# Antibody Fv replacements against a mycobacterial DUF4926 protein

A leucine on a β-strand, met by loops from both antibody chains, marks the site on this target, a DUF4926 domain-containing protein from an unclassified Mycobacterium. Glutamates, threonines and tyrosines lie nearby. All structures and binding effects here are computed, not measured.

Target sequence: MTKGTGLRPQEFDVVQLLRPLPEHDLPAGARGTVVMEYTKYPRQNGRPAYEVEFSDADGVTLALVTLVEDDVDVVWRPVEEK

Starting Fv: VH: QVQLQESGPGLVAPSQSLSITCTVSGFSLTNYDVNWVRQPPGKGLEWLGMIESDGDTSYNSALKSRLSISKDNSKSQVFLKMNSLHTDDTARYYCARLRSQYFDYWGQGTTVTVSS VL: DIVLTQSPASLSASVGETVTITCRASGNVGKSLAWYQQKQGKSPQLLVYYISRLADGVPSRFSGSGSGTQYSLKINSLQPDDFGSYYCQHRRGFIATFGGGTKLEIK

Computed backbone of the complex, before any changes:
Amino acid sequence: MTKGTGLRPQEFDVVQLLRPLPEHDLPAGARGTVVMEYTKYPRQNGRPAYEVEFSDADGVTLALVTLVEDDVDVVWRPVEEK
Amino acid sequence: QVQLQESGPGLVAPSQSLSITCTVSGFSLTNYDVNWVRQPPGKGLEWLGMIESDGDTSYNSALKSRLSISKDNSKSQVFLKMNSLHTDDTARYYCARLRSQYFDYWGQGTTVTVSS
Amino acid sequence: DIVLTQSPASLSASVGETVTITCRASGNVGKSLAWYQQKQGKSPQLLVYYISRLADGVPSRFSGSGSGTQYSLKINSLQPDDFGSYYCQHRRGFIATFGGGTKLEIK
């Protein structure tokens, strides 16, 4: 298991899976993009949930998965733009 | 090959408790989340709650105080319990497998009538 | 929570007609929008997911579309087997919601 940047995920971050998701054919370490942040879900004792899109090289959605912070590490964050 | 099948009591009196069992085959409860959905006669679908592969649960906020979902991974069974039944709880109850953000397989449903 | 409003609530159509059913969301659903078909007396079955992707075995005369808060299911050249109820669905985090349904009846 590889630890990323330690950052809390945000919209448009690239994250990597910390565990496999066999129901989606995704191994640990698979990279996806956070496409939505859900901060109001009470499961997880107030921890936020994230919608993560995993795509192939052509940009076709392989899986769209709701994940919690413990499922992922942030591995890249786009720079802020005006 | 993927199958879900609900088994419930049929007729239950008001104020009593409802227990329904969803028996699954063709997949492991350690890999997939299972959801409960009900449908009152002549009405639409209402999501009740879910149990995740790791055992965490989430519930419809309007019903949360009366619902409990549990499972036994080794028996491939998911359980729905609802307390303090009203006649408005009369419905067909389904279990469904979650894939990504949608329900790819559904049980046939079991009808529960709440009547004195 | 997201509210899904389907229209029309019911419609009548003849075999061979083309119909469109709409689903309006109260907020951003991203790609998390699915459609289910429920024939009389049967359980729902997945028809479309990710807005426009057909589930396995679904004929190409079904199509889903939309963006933002407005989504549609179109059925070209209705067949007798297409009559029943249709539901849109969204999942937000760990919470799912369904539209109120559209009943498609034979004219």
């Amino acid at each position: 298991m590889t630890k990323g940047t330690g950052l809390r995920p945000q919209e448009f971050d690239v994250v990597q899976l910390l565990r496999p998701l066999p129901e989606h054919d995704l191994p640990a370490g698979a990279r996806g993009t956070v496409v939505m942040e859900y901060t109001k879900y009470p499961r997880q004792n107030g921890r936020p949930a994230y919608e993560v899109e995993f795509s192939d090289a052509d940009g076709v959605t392989l899986a769209l998965v709701t994940l919690v912070e413990d499922d992922v590490d942030v591995v890249w964050r786009p720079v802020e733009e005006k | 090959q993927v199958q879900l099948q609900e088994s419930g009591p049929g007729l239950v009196a008001p104020s009593q408790s409802l227990s329904i069992t969803c028996t699954v085959s063709g997949f492991s409860l350690t890999n997939y989340d299972v959801n409960w959905v009900r449908q009152p006669p002549g009405k639409g679908l209402e999501w009740l709650g879910m149990i995740e592969s790791d055992g965490d649960t989430s519930y419809n906020s309007a019903l949360k105080s009366r619902l409990s979902i549990s499972k036994d991974n080794s028996k491939s069974q998911v359980f729905l319990k609802m307390n303090s039944l009203h006649t408005d709880d009369t419905a067909r109850y389904y279990c469904a497998r979650l894939r990504s953000q949608y329900f790819d397989y559904w049980g046939q449903g079991t009808t529960v009538t709440v009547s004195s | 929570d997201i509210v899904l409003t389907q229209s029309p609530a019911s419609l009548s159509a003849s075999v061979g007609e083309t119909v469109t059913i709409t689903c309006r969301a109260s907020g951003n659903v991203g790609k998390s929008l699915a459609w289910y078909q429920q024939k009389q007396g049967k359980s729902p079955q997945l028809l479309v997911y990710y807005i426009s992707r057909l589930a396995d075995g679904v004929p190409s005369r079904f199509s889903g579309s939309g963006s933002g808060t407005q989504y549609s299911l179109k059925i070209n050249s209705l067949q007798p087997d297409d009559f029943g109820s249709y539901y849109c669905q969204h999942r937000r985090g760990f919470i799912a919601t369904f539209g109120g349904g559209t009943k498609l009846e034979i004219k």

Numbering runs sequentially along each chain. Binder residues are labelled VH or VL, and all others belong to the target. Each trial is compared with the working design, the best so far.

## VL G30→E/K31→Q/G93→N

In CDR-L1, VL G30 grazes M36, while VL K31 forms a salt bridge with E53 and a hydrogen bond to T61. The backbone of VL G93, in CDR-L3, bonds to T66. The predicted effect is negative, and the starting Fv remains the working design. No reliable pose emerges, but removing a positive charge and adding a negative one near E53 may contribute.

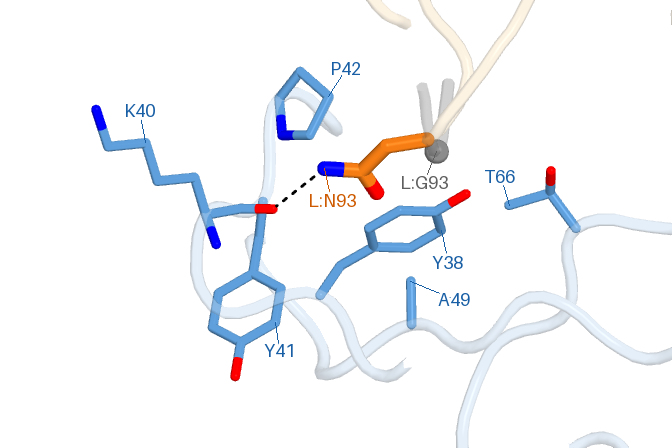
VL G93→N near target Y38, Y41 and T66, with the old side chain gray, the new one orange and target residues blue. Only one of the repeated predictions is pictured each time, with dashes for its possible hydrogen bonds; some don't hold up in repeat predictions, and the text doesn't count them.

## VH S100→I, VL Y50→L/G93→N

VH S100 in CDR-H3 and VL Y50 in CDR-L2 both hydrogen-bond to the backbone of L64, the central leucine. The tyrosine also rests against T61 and L64, and VL G93 bonds to T66. The variant is expected to be a weaker binder and is dropped. Its placement is uncertain, though neither isoleucine nor leucine has a hydroxyl to offer the target backbone.

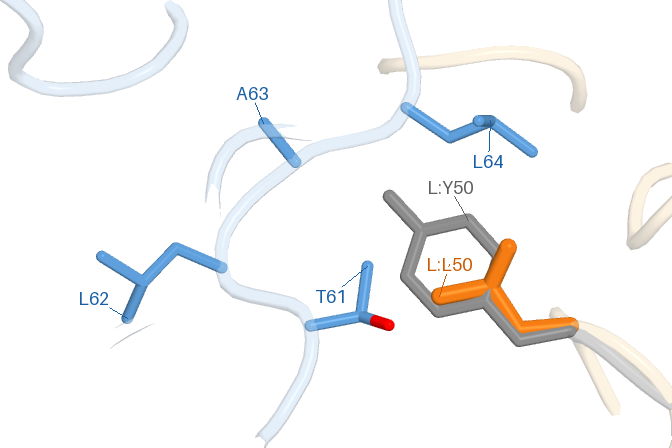
VL Y50→L, laid onto the earlier pose beside target T61, A63 and L64.

## VH D56→E, VL F94→W

VH D56 in CDR-H2 lies against R43, forming a salt bridge with it, and hydrogen-bonds to Q44. VL F94 in CDR-L3 covers R43, A49 and T66. The computed effect is roughly neutral, so the working design stands. Glutamate still touches R43 but loses the polar bonds, and VH Q101 stops packing against E51. Tryptophan keeps the ring's contacts and reaches V68, possibly offsetting those losses.

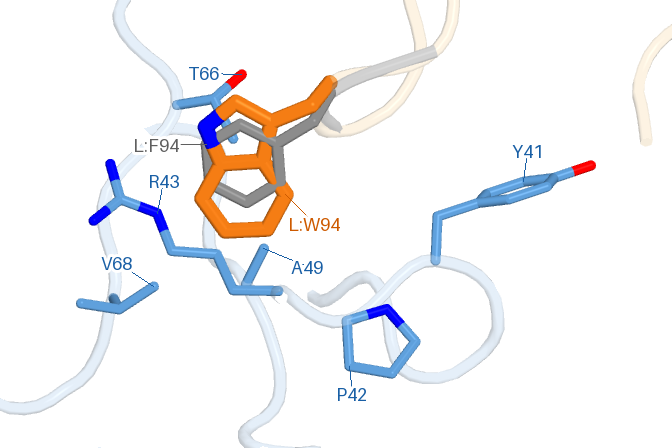
VL F94→W among target R43, A49, T66 and V68.

## VH N31→T, VL R92→F

VH N31 in CDR-H1 only brushes E23. VL R92 in CDR-L3 lies along Y38 and Y41 and hydrogen-bonds to the latter. The pair is computed to be favorable and enters the working design. Threonine packs against E23, while phenylalanine gives up the hydrogen bonds but contacts M36 as well as both tyrosines. A ring plausibly suits this largely nonpolar patch, although either replacement could account for the gain.

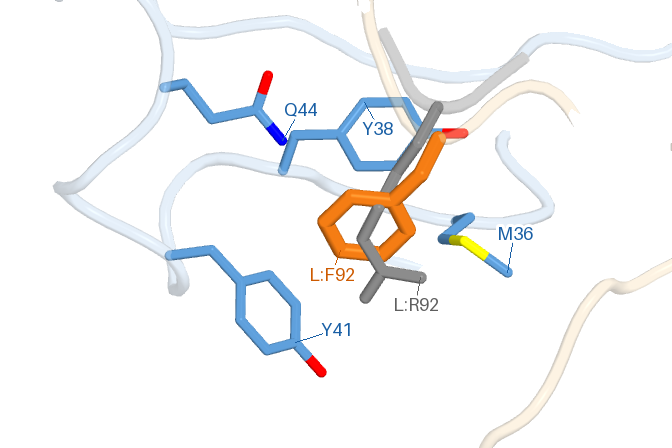
VL R92→F beside target M36, Y38 and Y41.

## VH T31→K, VL K31→Y

VH T31 rests on E23, and VL K31 engages E53 and T61. The modelled interaction gets much weaker, and both replacements are discarded. No dependable pose is available. As with glutamine earlier, tyrosine at VL 31 cannot form the salt bridge to E53, a possible shared cause.

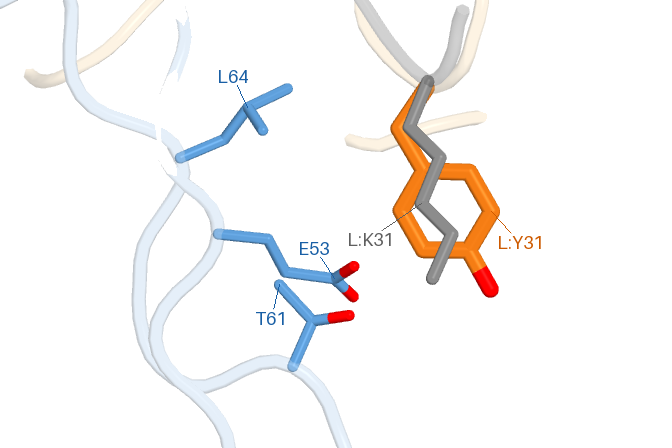
VL K31→Y near target E53, T61 and L64.

## VL Y50→F/F94→M

VL Y50 now spans T61, A63 and L64 and bonds to the L64 backbone, while VL F94 sits on A49 and T66. The predicted effect is strongly negative, leaving the working design unchanged. The complex is not confidently placed. Phenylalanine, like leucine before it, lacks the tyrosine hydroxyl, but losing the ring at VL 94 could matter as much.

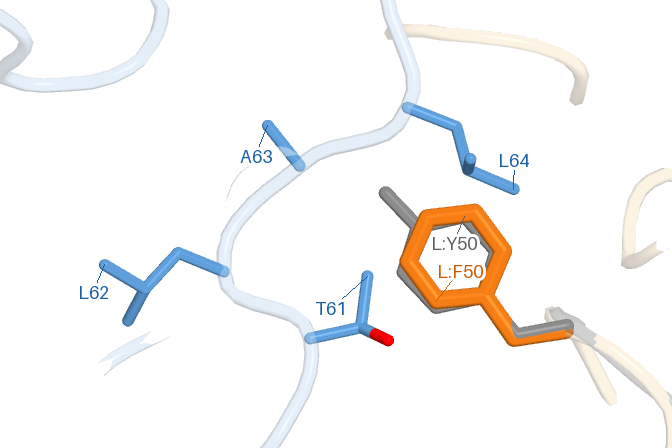
VL Y50→F, overlaid on the earlier pose with target T61, A63 and L64.

## VL S32→R/F94→I

VL S32 in CDR-L1 lightly touches E51 and L64, and VL F94 covers A49 and T66. This combination is expected to reduce affinity and is set aside. Without a reliable pose, the reason is tentative: arginine may be too long for the space, or isoleucine may cover less surface than a ring.

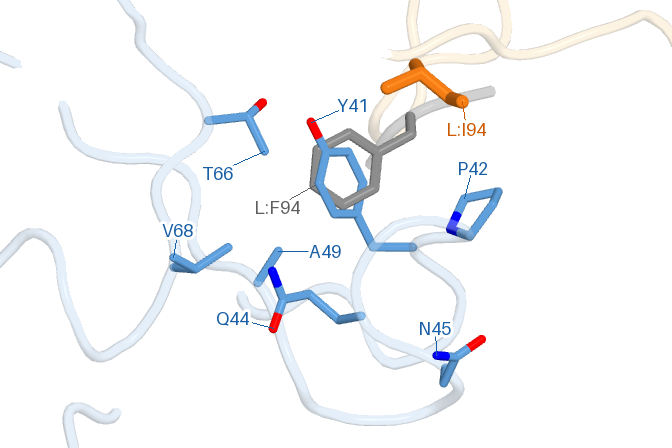
VL F94→I near target A49, T66 and V68.

## VH Q101→R, VL G93→L

VH Q101 in CDR-H3 packs against L64 and hydrogen-bonds to T66. The VL G93 backbone now bonds to Y38. The pair is computed to be highly unfavorable and is not retained. Its contacts cannot be assigned, but both replacements add bulk near the center of the site, which may crowd it.

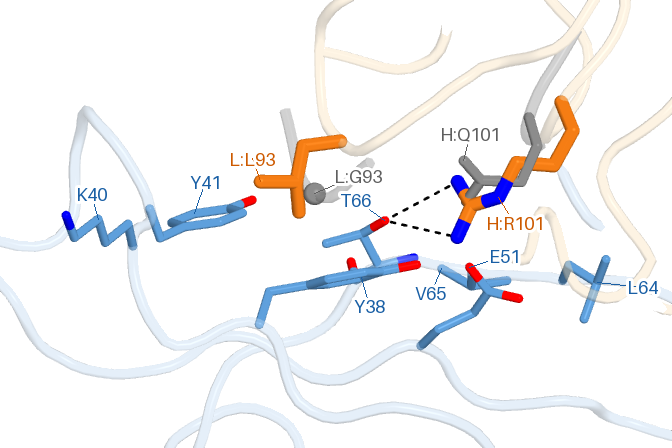
VH Q101→R and VL G93→L with target Y38, E51, L64 and T66.

## VH T57→N/R99→M, VL F94→M

VH T57 in CDR-H2 grazes N45, VH R99 in CDR-H3 hydrogen-bonds to the E23 backbone, and VL F94 contacts A49 and T66. The variant is expected to be a much weaker binder and is dropped. No clear pose results. Methionine can supply neither arginine's hydrogen bond nor phenylalanine's flat face, and either loss could contribute.

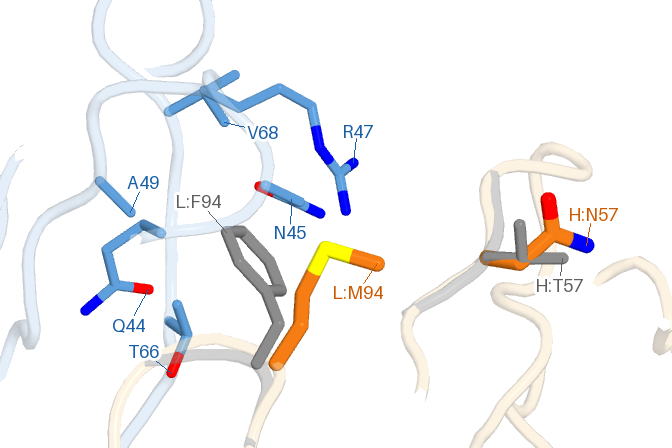
VL F94→M and VH T57→N, laid onto the earlier pose near target N45, A49 and T66.

## VH T31→E, VL F94→T

VH T31 contacts E23, and VL F94 lies over A49 and T66. The modelled interaction gets far weaker, so the working design is kept. The geometry is unresolved, but the new glutamate may repel E23, and threonine probably leaves much of the ring's space empty.

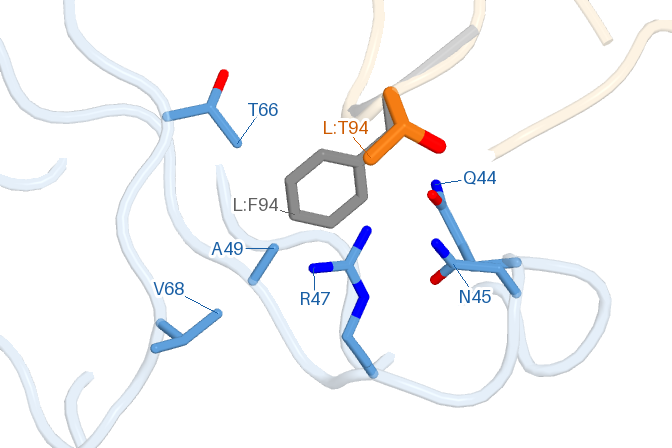
VL F94→T, overlaid on the earlier pose with target A49, T66 and V68.

## VH S100→L, VL F94→Y

VH S100 bonds to the L64 backbone, and VL F94 rests on A49 and T66. These replacements are expected to reduce affinity sharply and are discarded. The pose is again uncertain. Because tyrosine keeps a ring, ring loss cannot be the cause. Its hydroxyl may fit poorly, or leucine, like isoleucine earlier, may be a poor substitute for the small, polar serine.

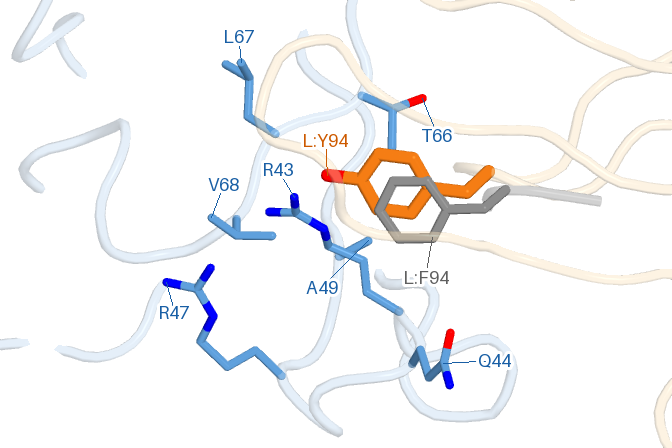
VL F94→Y among target R47, A49, T66 and V68.

## VH Q101→R, VL G93→Y

VH Q101 meets L64 and T66, while the VL G93 backbone bonds to Y38. The predicted effect is strongly negative, and neither replacement is kept. No trustworthy pose emerges. Crowding is again plausible, but neither position has been changed alone.

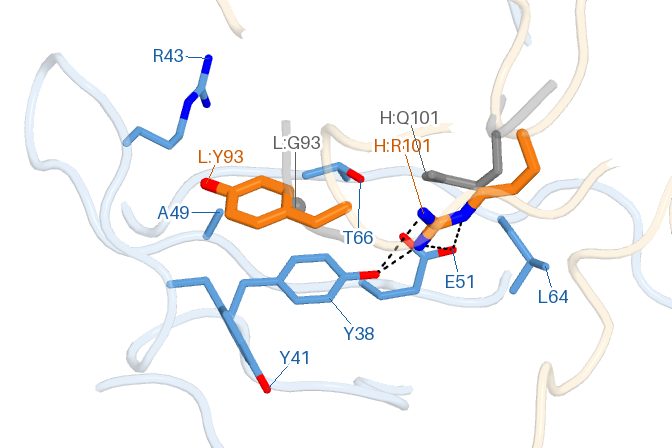
VH Q101→R and VL G93→Y near target Y38, E51, L64 and T66.

## VH D56→W, VL R91→K

In the working design, VH D56 forms its salt bridge with R47, and VL R91 in CDR-L3 makes only glancing contact with Y38 and T66. The pair is expected to enhance affinity and is carried forward. Tryptophan lies against R47, lysine hydrogen-bonds to T66, and VH Q101 gains a bond to the L64 backbone. An indole can pair well with arginine, which may compensate for the lost salt bridge, though the two replacements are not separated.

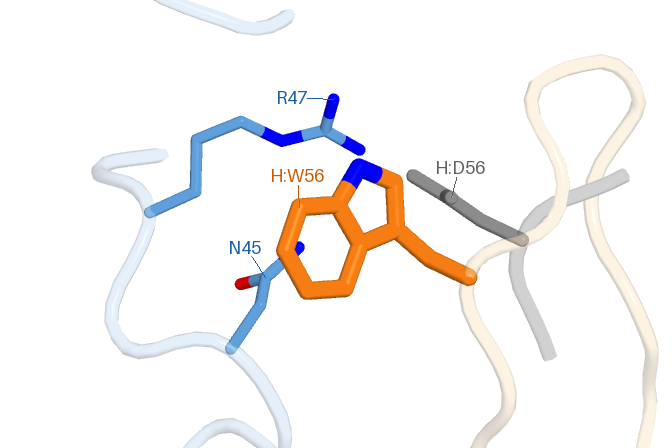
VH D56→W beside target N45 and R47.

## VH Y32→R/T57→H

VH Y32 in CDR-H1 packs against E23, and the VH T57 backbone now bonds to Q44. The variant is computed to be highly unfavorable and is set aside. Arginine touches E23 without forming a salt bridge, and histidine only skims Q44. VH T31 also loses its packing on E23, and VL F92 its packing on Y41, suggesting that the disturbance spreads across the interface.

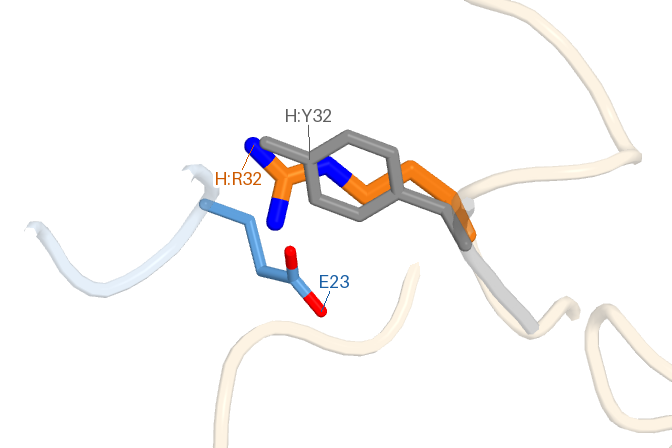
VH Y32→R beside target E23.

## VH E52→Q/Q101→N, VL S32→N

VH E52 in CDR-H2 forms a salt bridge with R47. VH Q101 packs against L64 and bonds to its backbone and to E51, while VL S32 just reaches L64. The modelled interaction gets stronger, and all three replacements join the working design.

VH Q52 holds R47 through a hydrogen bond, VH N101 bonds to E51 and T66, and VL N32 also bonds to E51. Elsewhere, VL K31 gains packing on L64 and VL I95 on Q44, while VL F94 trades R43 for R47. Short amides appear to suit the space around E51, where both arginine replacements may have been too long, but no single replacement can be credited.

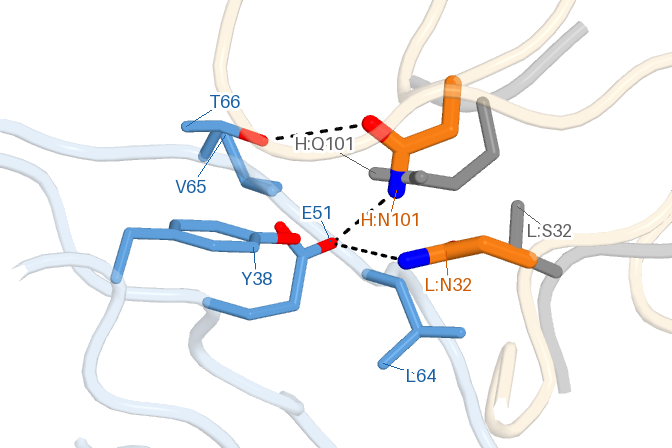
VH Q101→N and VL S32→N with target E51, L64 and T66.

## Final design

The best design carries VH N31→T/E52→Q/D56→W/Q101→N and VL S32→N/R91→K/R92→F. It is expected to be a much stronger binder than the starting Fv, and its modelled interface is moderately confident.

Final Fv: VH: QVQLQESGPGLVAPSQSLSITCTVSGFSLTTYDVNWVRQPPGKGLEWLGMIQSDGWTSYNSALKSRLSISKDNSKSQVFLKMNSLHTDDTARYYCARLRSNYFDYWGQGTTVTVSS VL: DIVLTQSPASLSASVGETVTITCRASGNVGKNLAWYQQKQGKSPQLLVYYISRLADGVPSRFSGSGSGTQYSLKINSLQPDDFGSYYCQHKFGFIATFGGGTKLEIK

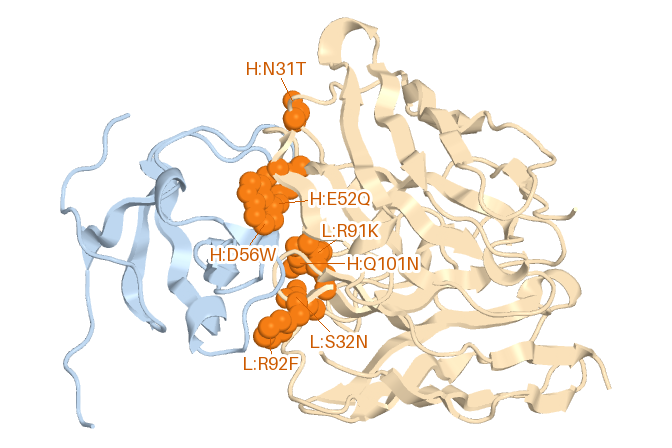
The final complex, with the target pale blue, the binder pale orange and side chains that differ from the start as orange spheres.

## What the predictions favor

Every trial combines replacements, so these preferences are inferred. At the center, the predictions favor compact polar groups: asparagines at VH 101 and VL 32 for E51, with VL K91 bonding to T66. The hydroxyls of VH S100 and VL Y50 suit the L64 backbone, and the charge of VL K31 complements E53.

Around this center, aromatic rings are favored. VL F92 covers M36, Y38 and Y41, and VL F94 covers A49, T66 and V68, where tryptophan also appears tolerated. Target R47 accepts VH W56 alongside VH Q52 and a salt bridge from VH D54. Target E23 is held by VH T31, Y32 and R99.

The predictions argue against enlarging VL G93, removing the hydroxyls or the lysine facing the T61–L64 stretch, and using nonaromatic residues at VL 94. They also give no support to adding positive charge simply because a glutamate is near: variants with arginine at VH 32, VH 101 or VL 32, or lysine at VH 31, are all expected to bind more weakly.